A tyrosine, offering both an aromatic face and a hydrogen-bonding hydroxyl, sits among small, aliphatic and charged side chains on a largely helical surface of the outer membrane efflux protein from Paludibacterium denitrificans. This protein is the target of a 118-residue nanobody, altered here in steps that are each compared with the best design so far, the incumbent. Every structure is computed, and every statement about binding is a prediction from a modelled interface rather than a measurement.

Target sequence: MTRAKAGSVVAEAEAVKEQREDARTLVQLDVQRAVSLEVDAAERLQVAQTALASANEYLTIQRDRYRNGLANQTEVLAAETRRADSQRNLYTARYDHALAVVRLKRATGEL

Starting nanobody: QVQLVESGGGLVQAGGSLRLSCAASRSIFSFKLMGWYRQAPGKQRELVADIFSNGFANYADSVKGRFTIARDNAKNTAYLQMNSLKPEDTAVYYCNALPRSSAKPQLWGQGTQVTVSS

The two are predicted to dock like this:
């Protein structure tokens, strides 16, 4: 009776240890995924910043060409549209990066 | 006078590949932006891809992941690698280049036919 009860307690302790090790592994995998997503979002943010800078330069060139009679209003409007789309993409990339940072903090327990 | 010369067009089966080249006739000019537009019969000319002299590229959504644009600034040449071609890619492809000087007009090639058979 005492040995059977002691054996049952040991078996329960081993099951709890296994559950803790499984939970630790799942947390480590979740952190790895959150890190990867944050790195990807940071890279997309950098790309979006470069895209906006290029679109701003393109718009400046087309406005100058318009002033010189070498571009029409439609070409300027197209450049303005490209710049506006690039700016919208930048705001989306900023939001996505901020969200990835918060999710990473949650995964690591910093919130 | 500077001209753009396209090459590499032709007939290809669906799923195939083509590589377009566009070279300026004089190497002493520099371009801020080089790129490719296409026009299918009965449709408006649309941007396919372009690339700034700093290497930043932009693609139409319909070609992302299938087409790659590159440029060689020393040769004033742009390249469009077209993979996984679809019948919907059938069009005349025009090279376009925007001079660095805003006092000069942008340049257009005469176009090269790309035909993708099903």
């Amino acid at each position: 009776m005492t040995r059977a009860k002691a054996g049952s307690v040991v078996a329960e302790a081993e099951a709890v240890k296994e559950q803790r090790e499984d939970a630790r592994t799942l947390v480590q995998l979740d952190v790895q995924r959150a890190v990867s997503l944050e790195v990807d979002a940071a890279e997309r943010l950098q790309v979006a910043q470069t895209a906006l800078a290029s679109a701003n330069e393109y718009l400046t060139i087309q406005r100058d060409r318009y002033r010189n009679g070498l571009a029409n209003q439609t070409e300027v409007l197209a450049a303005e549209t490209r710049r506006a789309d690039s700016q919208r993409n930048l705001y989306t990339a900023r939001y996505d990066h901020a969200l990835a940072v918060v999710r990473l903090k949650r995964a690591t327990g910093e919130l | 006078q500077v001209q753009l010369v396209e090459s590499g067009g032709g007939l290809v089966q669906a799923g195939g590949s083509l590589r377009l080249s566009c070279a300026a006739s004089r190497s002493i000019f520099s371009f801020k932006l080089m790129g490719w537009y296409r026009q299918a019969p009965g449709k408006q000319r649309e941007l396919v891809a372009d690339i700034f002299s700093n290497g930043f590229a932009n693609y139409a959504d319909s070609v992302k992941g299938r087409f790659t644009i590159a440029r060689d600034n020393a040769k004033n040449t742009a390249y469009l690698q077209m993979n996984s071609l679809k019948p919907e890619d059938t069009a005349v492809y025009y090279c376009n280049a925007l001079p660095r000087s805003s006092a000069k007009p942008q340049l257009w090639g005469q176009g090269t036919q790309v035909t993708v058979s099903s």

Residues are numbered sequentially along each chain, without an antibody numbering scheme. The starting design, which is the first incumbent, cannot be placed reliably on the target.

## Step 1: K104I

The K104I mutant looks like a setback for predicted binding. A charged CDR3 side chain becomes branched and hydrophobic, but neither design docks convincingly, so contacts cannot explain the loss.

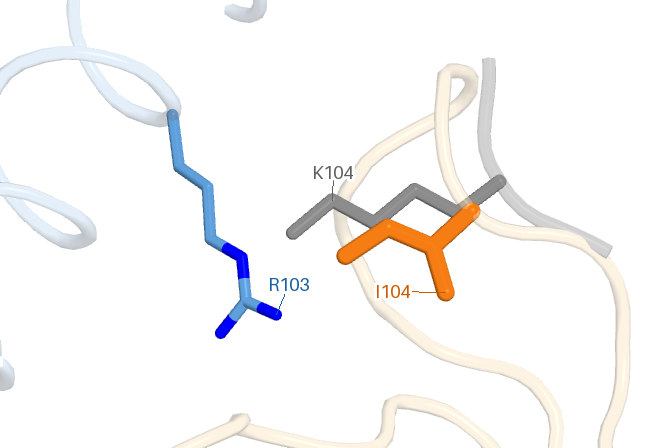
K104I near target R103, with the old binder laid onto the new pose; close-ups show the old side chain in gray, the new in orange and target residues in blue. Only one of the repeated predictions is pictured each time, with dashes for its possible hydrogen bonds; a bond that most other predictions lack is treated as absent in the text.

## Step 2: A103R

Incorporating A103R is expected to leave affinity about the same. A long, positive side chain at this CDR3 position leaves the pose unresolved, and the change is not kept.

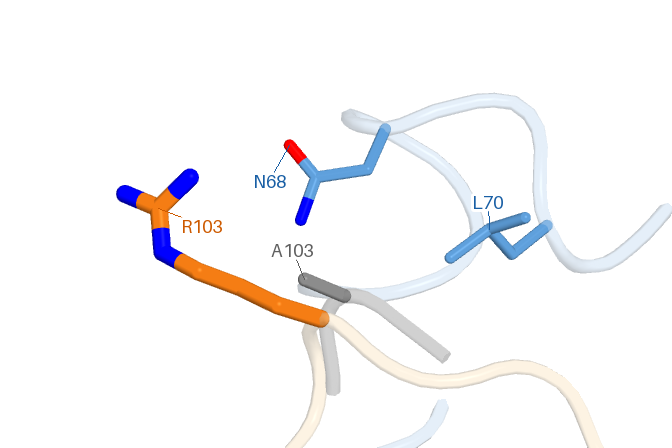
A103R with target N68 and L70.

## Step 3: L98A

Once L98A is introduced, the modelled interaction weakens. Alanine removes most of this CDR3 residue's hydrophobic surface, although without a dependable pose no particular lost contact can be identified.

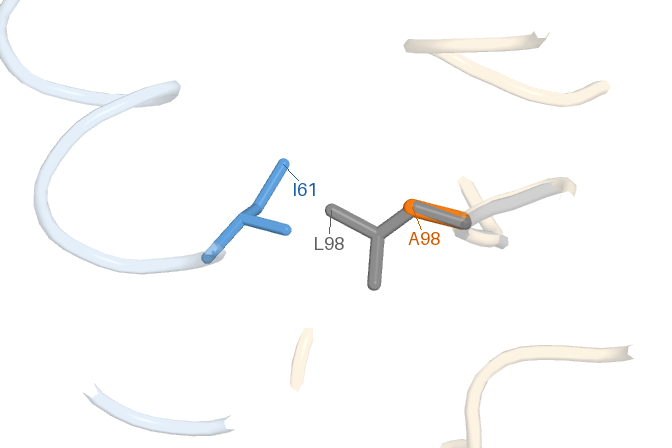
L98A near target I61, with the old binder laid onto the new pose.

## Step 4: F52Y + K104G

Modelling indicates that F52Y + K104G weakens the interface. The pair adds a hydroxyl in CDR2 and removes a side chain in CDR3. Placement stays uncertain, and the two effects cannot be separated.

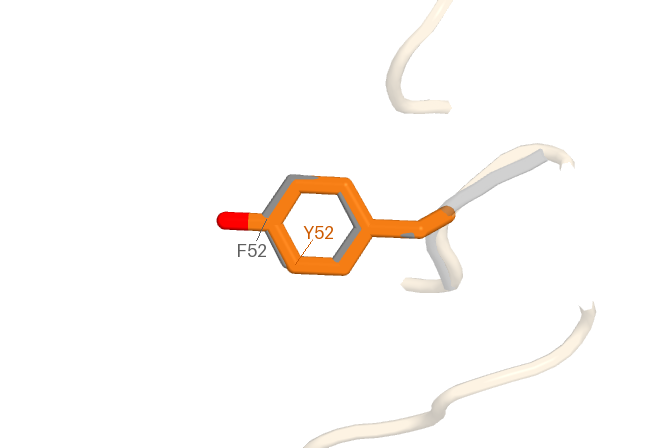
F52Y, with the old binder laid onto the new pose and no target residue close enough to draw.

## Step 5: F52P

The prediction for F52P is reduced affinity. Proline removes the aromatic ring and constrains the backbone, which may distort CDR2, but there is no trustworthy pose against which to check this. The starting design remains the incumbent.

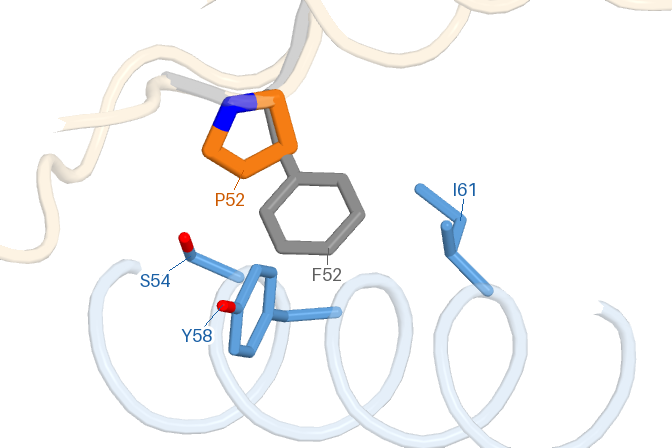
F52P near target S54, Y58 and I61, with the old binder laid onto the new pose.

## Step 6: F29S + A103Q

Evaluating F29S + A103Q suggests better predicted binding, and a credible pose emerges. In CDR1, S29 makes no consistent contact, while Q103 in CDR3 grazes target N68 and L70. The glutamine amide may suit that partly polar patch, or losing the phenylalanine may reshape CDR1; neither change is tested alone. Both are carried forward.

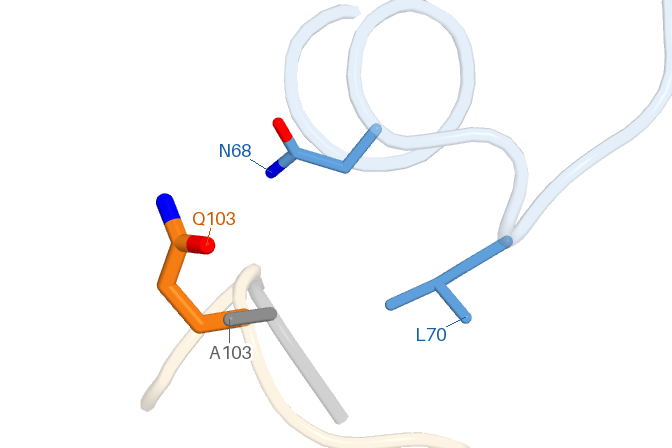
A103Q with target N68 and L70.

## Step 7: L98I

The L98I mutant looks worse than the new incumbent in the model. Binder L98 rests against target Y58, I61 and R65, whereas the isoleucine variant has no settled placement. The two side chains are equal in size, so branching nearer the backbone probably fits less well. Together with L98A, this suggests that both the bulk and the shape of leucine matter.

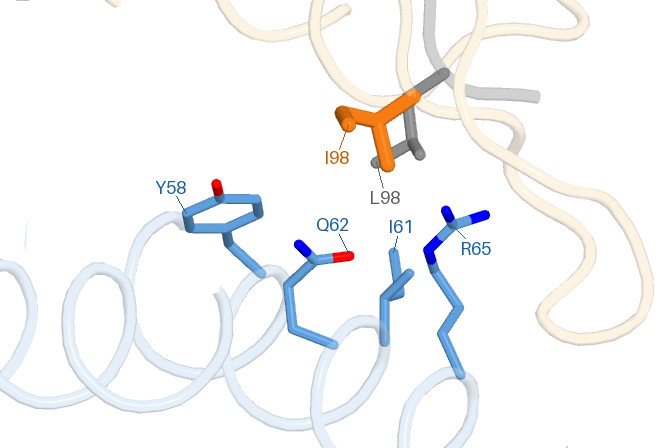
L98I with target Y58, I61, Q62 and R65.

## Step 8: K32R + F52Y

Incorporating K32R + F52Y is predicted to reduce affinity sharply. In the incumbent, K32 of CDR1 lies against target E57 and forms a salt bridge with it, while F52 packs against target S54 and Y58. The variant no longer docks reliably. Arginine preserves the charge and tyrosine the ring, so the bulkier guanidinium or the added hydroxyl may be hard to accommodate, but neither can be singled out.

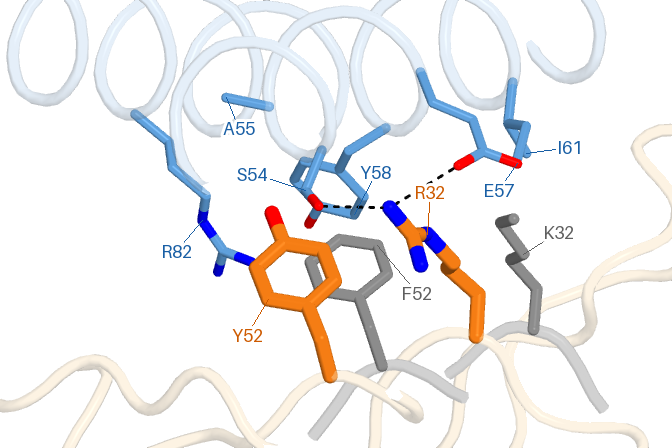
K32R + F52Y with target S54, E57, Y58 and I61 among the surrounding residues.

## Step 9: L33W

With L33W in place, the computed interaction weakens greatly. L33 in CDR1 sits against target Y58, and tryptophan leaves the pose undefined. The indole is plausibly too large for the space beside the tyrosine.

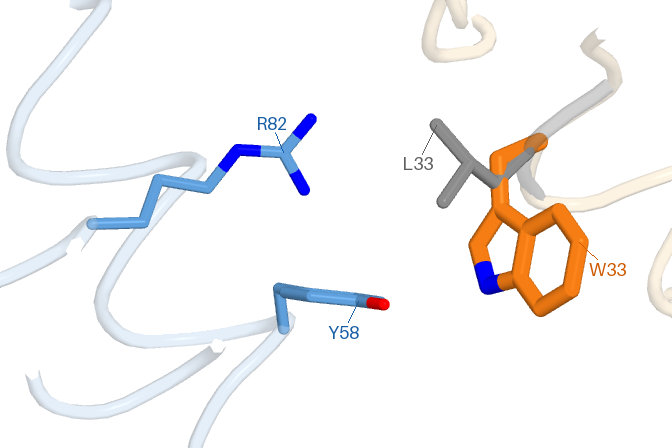
L33W near target Y58 and R82, with the variant laid onto the earlier design's pose.

## Step 10: L33D

According to the model, L33D severely weakens the interface. The same contact with target Y58 gives way to an uncertain placement, perhaps because burying a carboxylate against a ring is costly. The two substitutions together point to a moderately sized nonpolar side chain, and leucine stays.

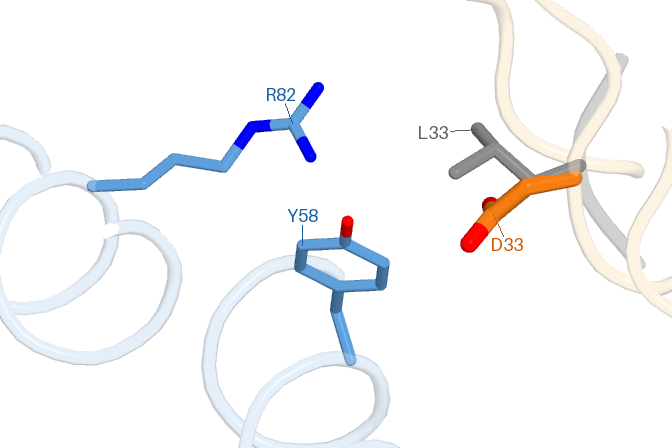
L33D near target Y58 and R82, with the variant laid onto the earlier design's pose.

## Step 11: P105Y

P105Y is predicted to be affinity-enhancing. P105 in CDR3 only brushes target L70, and Y105 has no persistent contact, but the pose shifts. Binder L33 gains packing against target I61, framework Y37 hydrogen-bonds to target R65, and binder L47 gains a backbone hydrogen bond to target E75. In exchange, target R82 loses its salt bridge with binder D50 and its packing with binder N58, and binder L98 draws away from target R65.

The benefit therefore seems indirect, possibly because removing proline lets the loop settle differently. P105Y joins the incumbent.

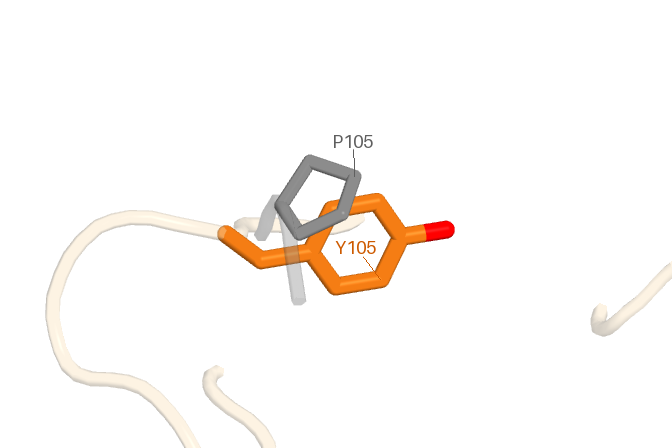
P105Y, with the old binder laid onto the new pose and no target residue close enough to draw.

## Step 12: N54L + F56E

Assessing N54L + F56E suggests far poorer predicted binding. In the incumbent's CDR2, N54 hydrogen-bonds to target S54, and F56 covers target A51, S54, A55 and R82. The variant cannot be placed with confidence. Leucine lacks the hydrogen-bonding amide, and glutamate brings charge to a patch of mostly small residues that seems suited to a flat ring. Either could account for the loss.

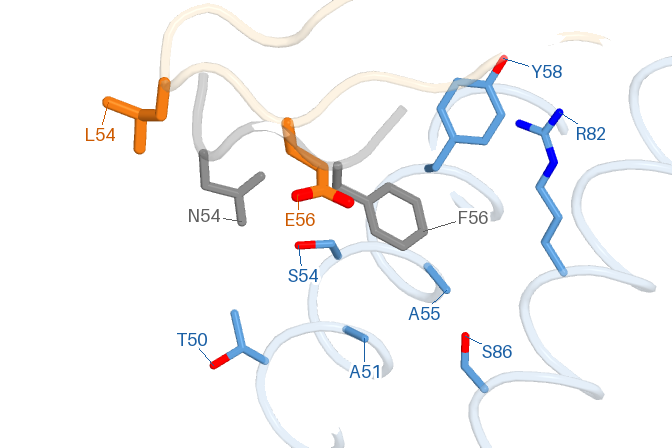
N54L + F56E with target A51, S54, A55 and R82 among the surrounding residues.

## Step 13: N58S + K104Y

The N58S + K104Y mutant looks like a large step backward in the model, and its pose is unresolved. Binder N58 in CDR2 packs against target Y58 and hydrogen-bonds to target R82, whereas binder K104 has no stable partner on the target. Serine may be too short to serve both contacts, although a cost from K104Y cannot be excluded.

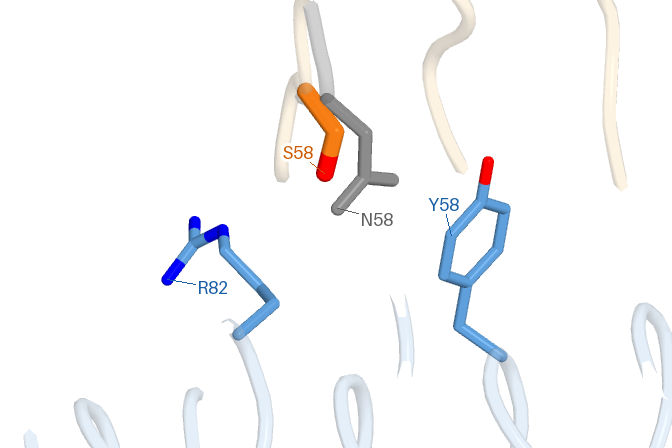
N58S near target Y58 and R82, with the variant laid onto the earlier design's pose.

## Step 14: D50N + F56L

Incorporating D50N + F56L is expected to lower affinity substantially. D50 in CDR2 packs against and hydrogen-bonds to target Y58, and forms a salt bridge with target R65. Asparagine removes that charge, while leucine offers less surface than F56 to the patch around target A51 and A55. No dependable pose remains, and either change may be responsible. The incumbent stands.

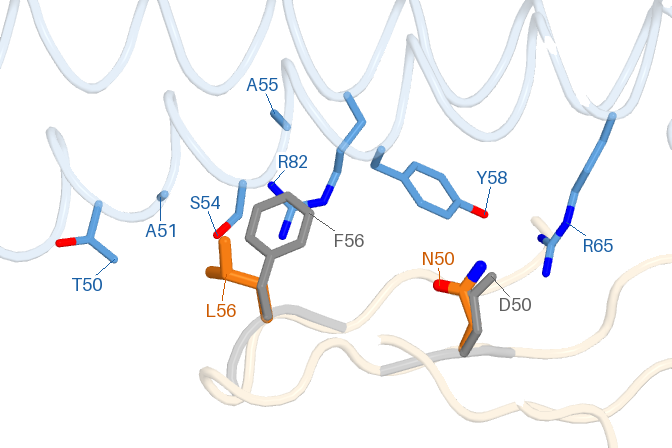
D50N + F56L near target A51, A55, Y58, R65 and R82, with the variant laid onto the earlier design's pose.

## Step 15: F52L

Once F52L is introduced, the predicted interaction strengthens. F52 contacts target S54, E57, Y58 and I61, and leucine keeps all but I61. Elsewhere, binder Y37 gains a hydrogen bond and packing with target E75, and binder F56 reaches target Y58. The binder gives up the salt bridge from K32 to E57, the packing of L33 against I61 and the backbone hydrogen bond from L47 to E75.

A smaller hydrophobic side chain may let its neighbours seat better, without the backbone constraint of proline. F52L is carried forward.

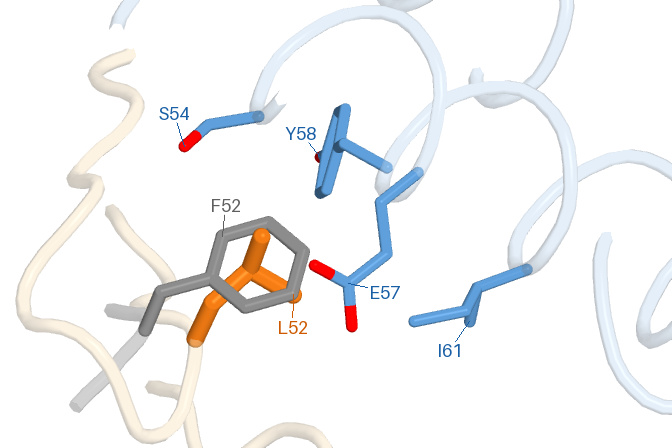
F52L with target S54, E57, Y58 and I61.

## Step 16: K32L

The model finds that K32L leaves the interface about as strong as before. Binder K32, now without its salt bridge, leans on target I61, which leucine touches only lightly. The charge thus appears dispensable in this pose, but the change brings no clear gain and is not kept.

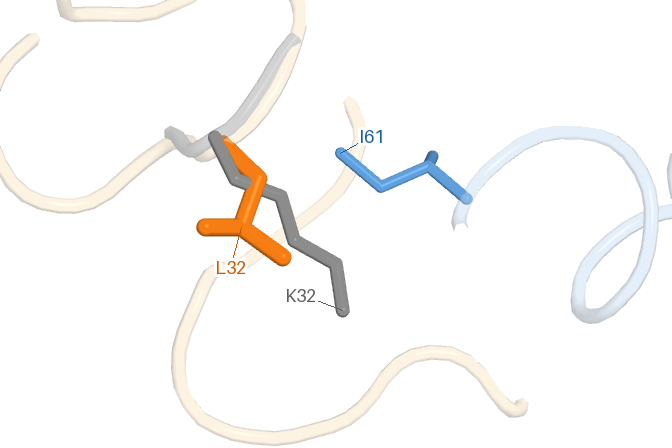
K32L with target I61.

## The resulting design and the target's preferences

The best design overall carries F29S + F52L + A103Q + P105Y. Its predicted binding is far better than that of the start, and its interface is modelled with moderate confidence.

Final nanobody: QVQLVESGGGLVQAGGSLRLSCAASRSISSFKLMGWYRQAPGKQRELVADILSNGFANYADSVKGRFTIARDNAKNTAYLQMNSLKPEDTAVYYCNALPRSSQKYQLWGQGTQVTVSS

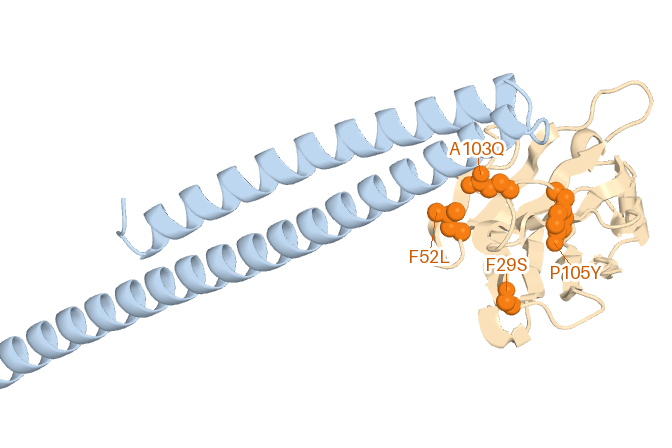
The whole final complex, with the target in pale blue, the binder in pale orange and side chains that differ from the start as orange spheres.

The predictions favor a binder that surrounds target Y58 with complementary side chains: leucines at 33 and 52, a phenylalanine at 56 that also covers target A51, S54 and A55, and the polar D50 and N58, with D50 supplying a hydrogen bond. Around this core, binder N54 hydrogen-bonds to target S54, binder N58 and the A57 backbone to target R82, and framework Y37 to target R65 and E75. CDR3 holds the adjoining patch, where L98 packs against target R65, Q103 meets target D64 and N68, and Q106 engages target R65 and L70. Tyrosine is favored over proline at binder position 105, apparently through its effect on the pose.

The predictions disfavor tryptophan or aspartate at binder position 33, proline at 52, and alanine or isoleucine at 98. They also argue for preserving D50, N54, F56 and N58 and against tyrosine at 52, although that evidence comes only from paired changes. Overall, they favor closely fitted nonpolar packing around the target's tyrosine, bordered by polar groups that satisfy its neighbours.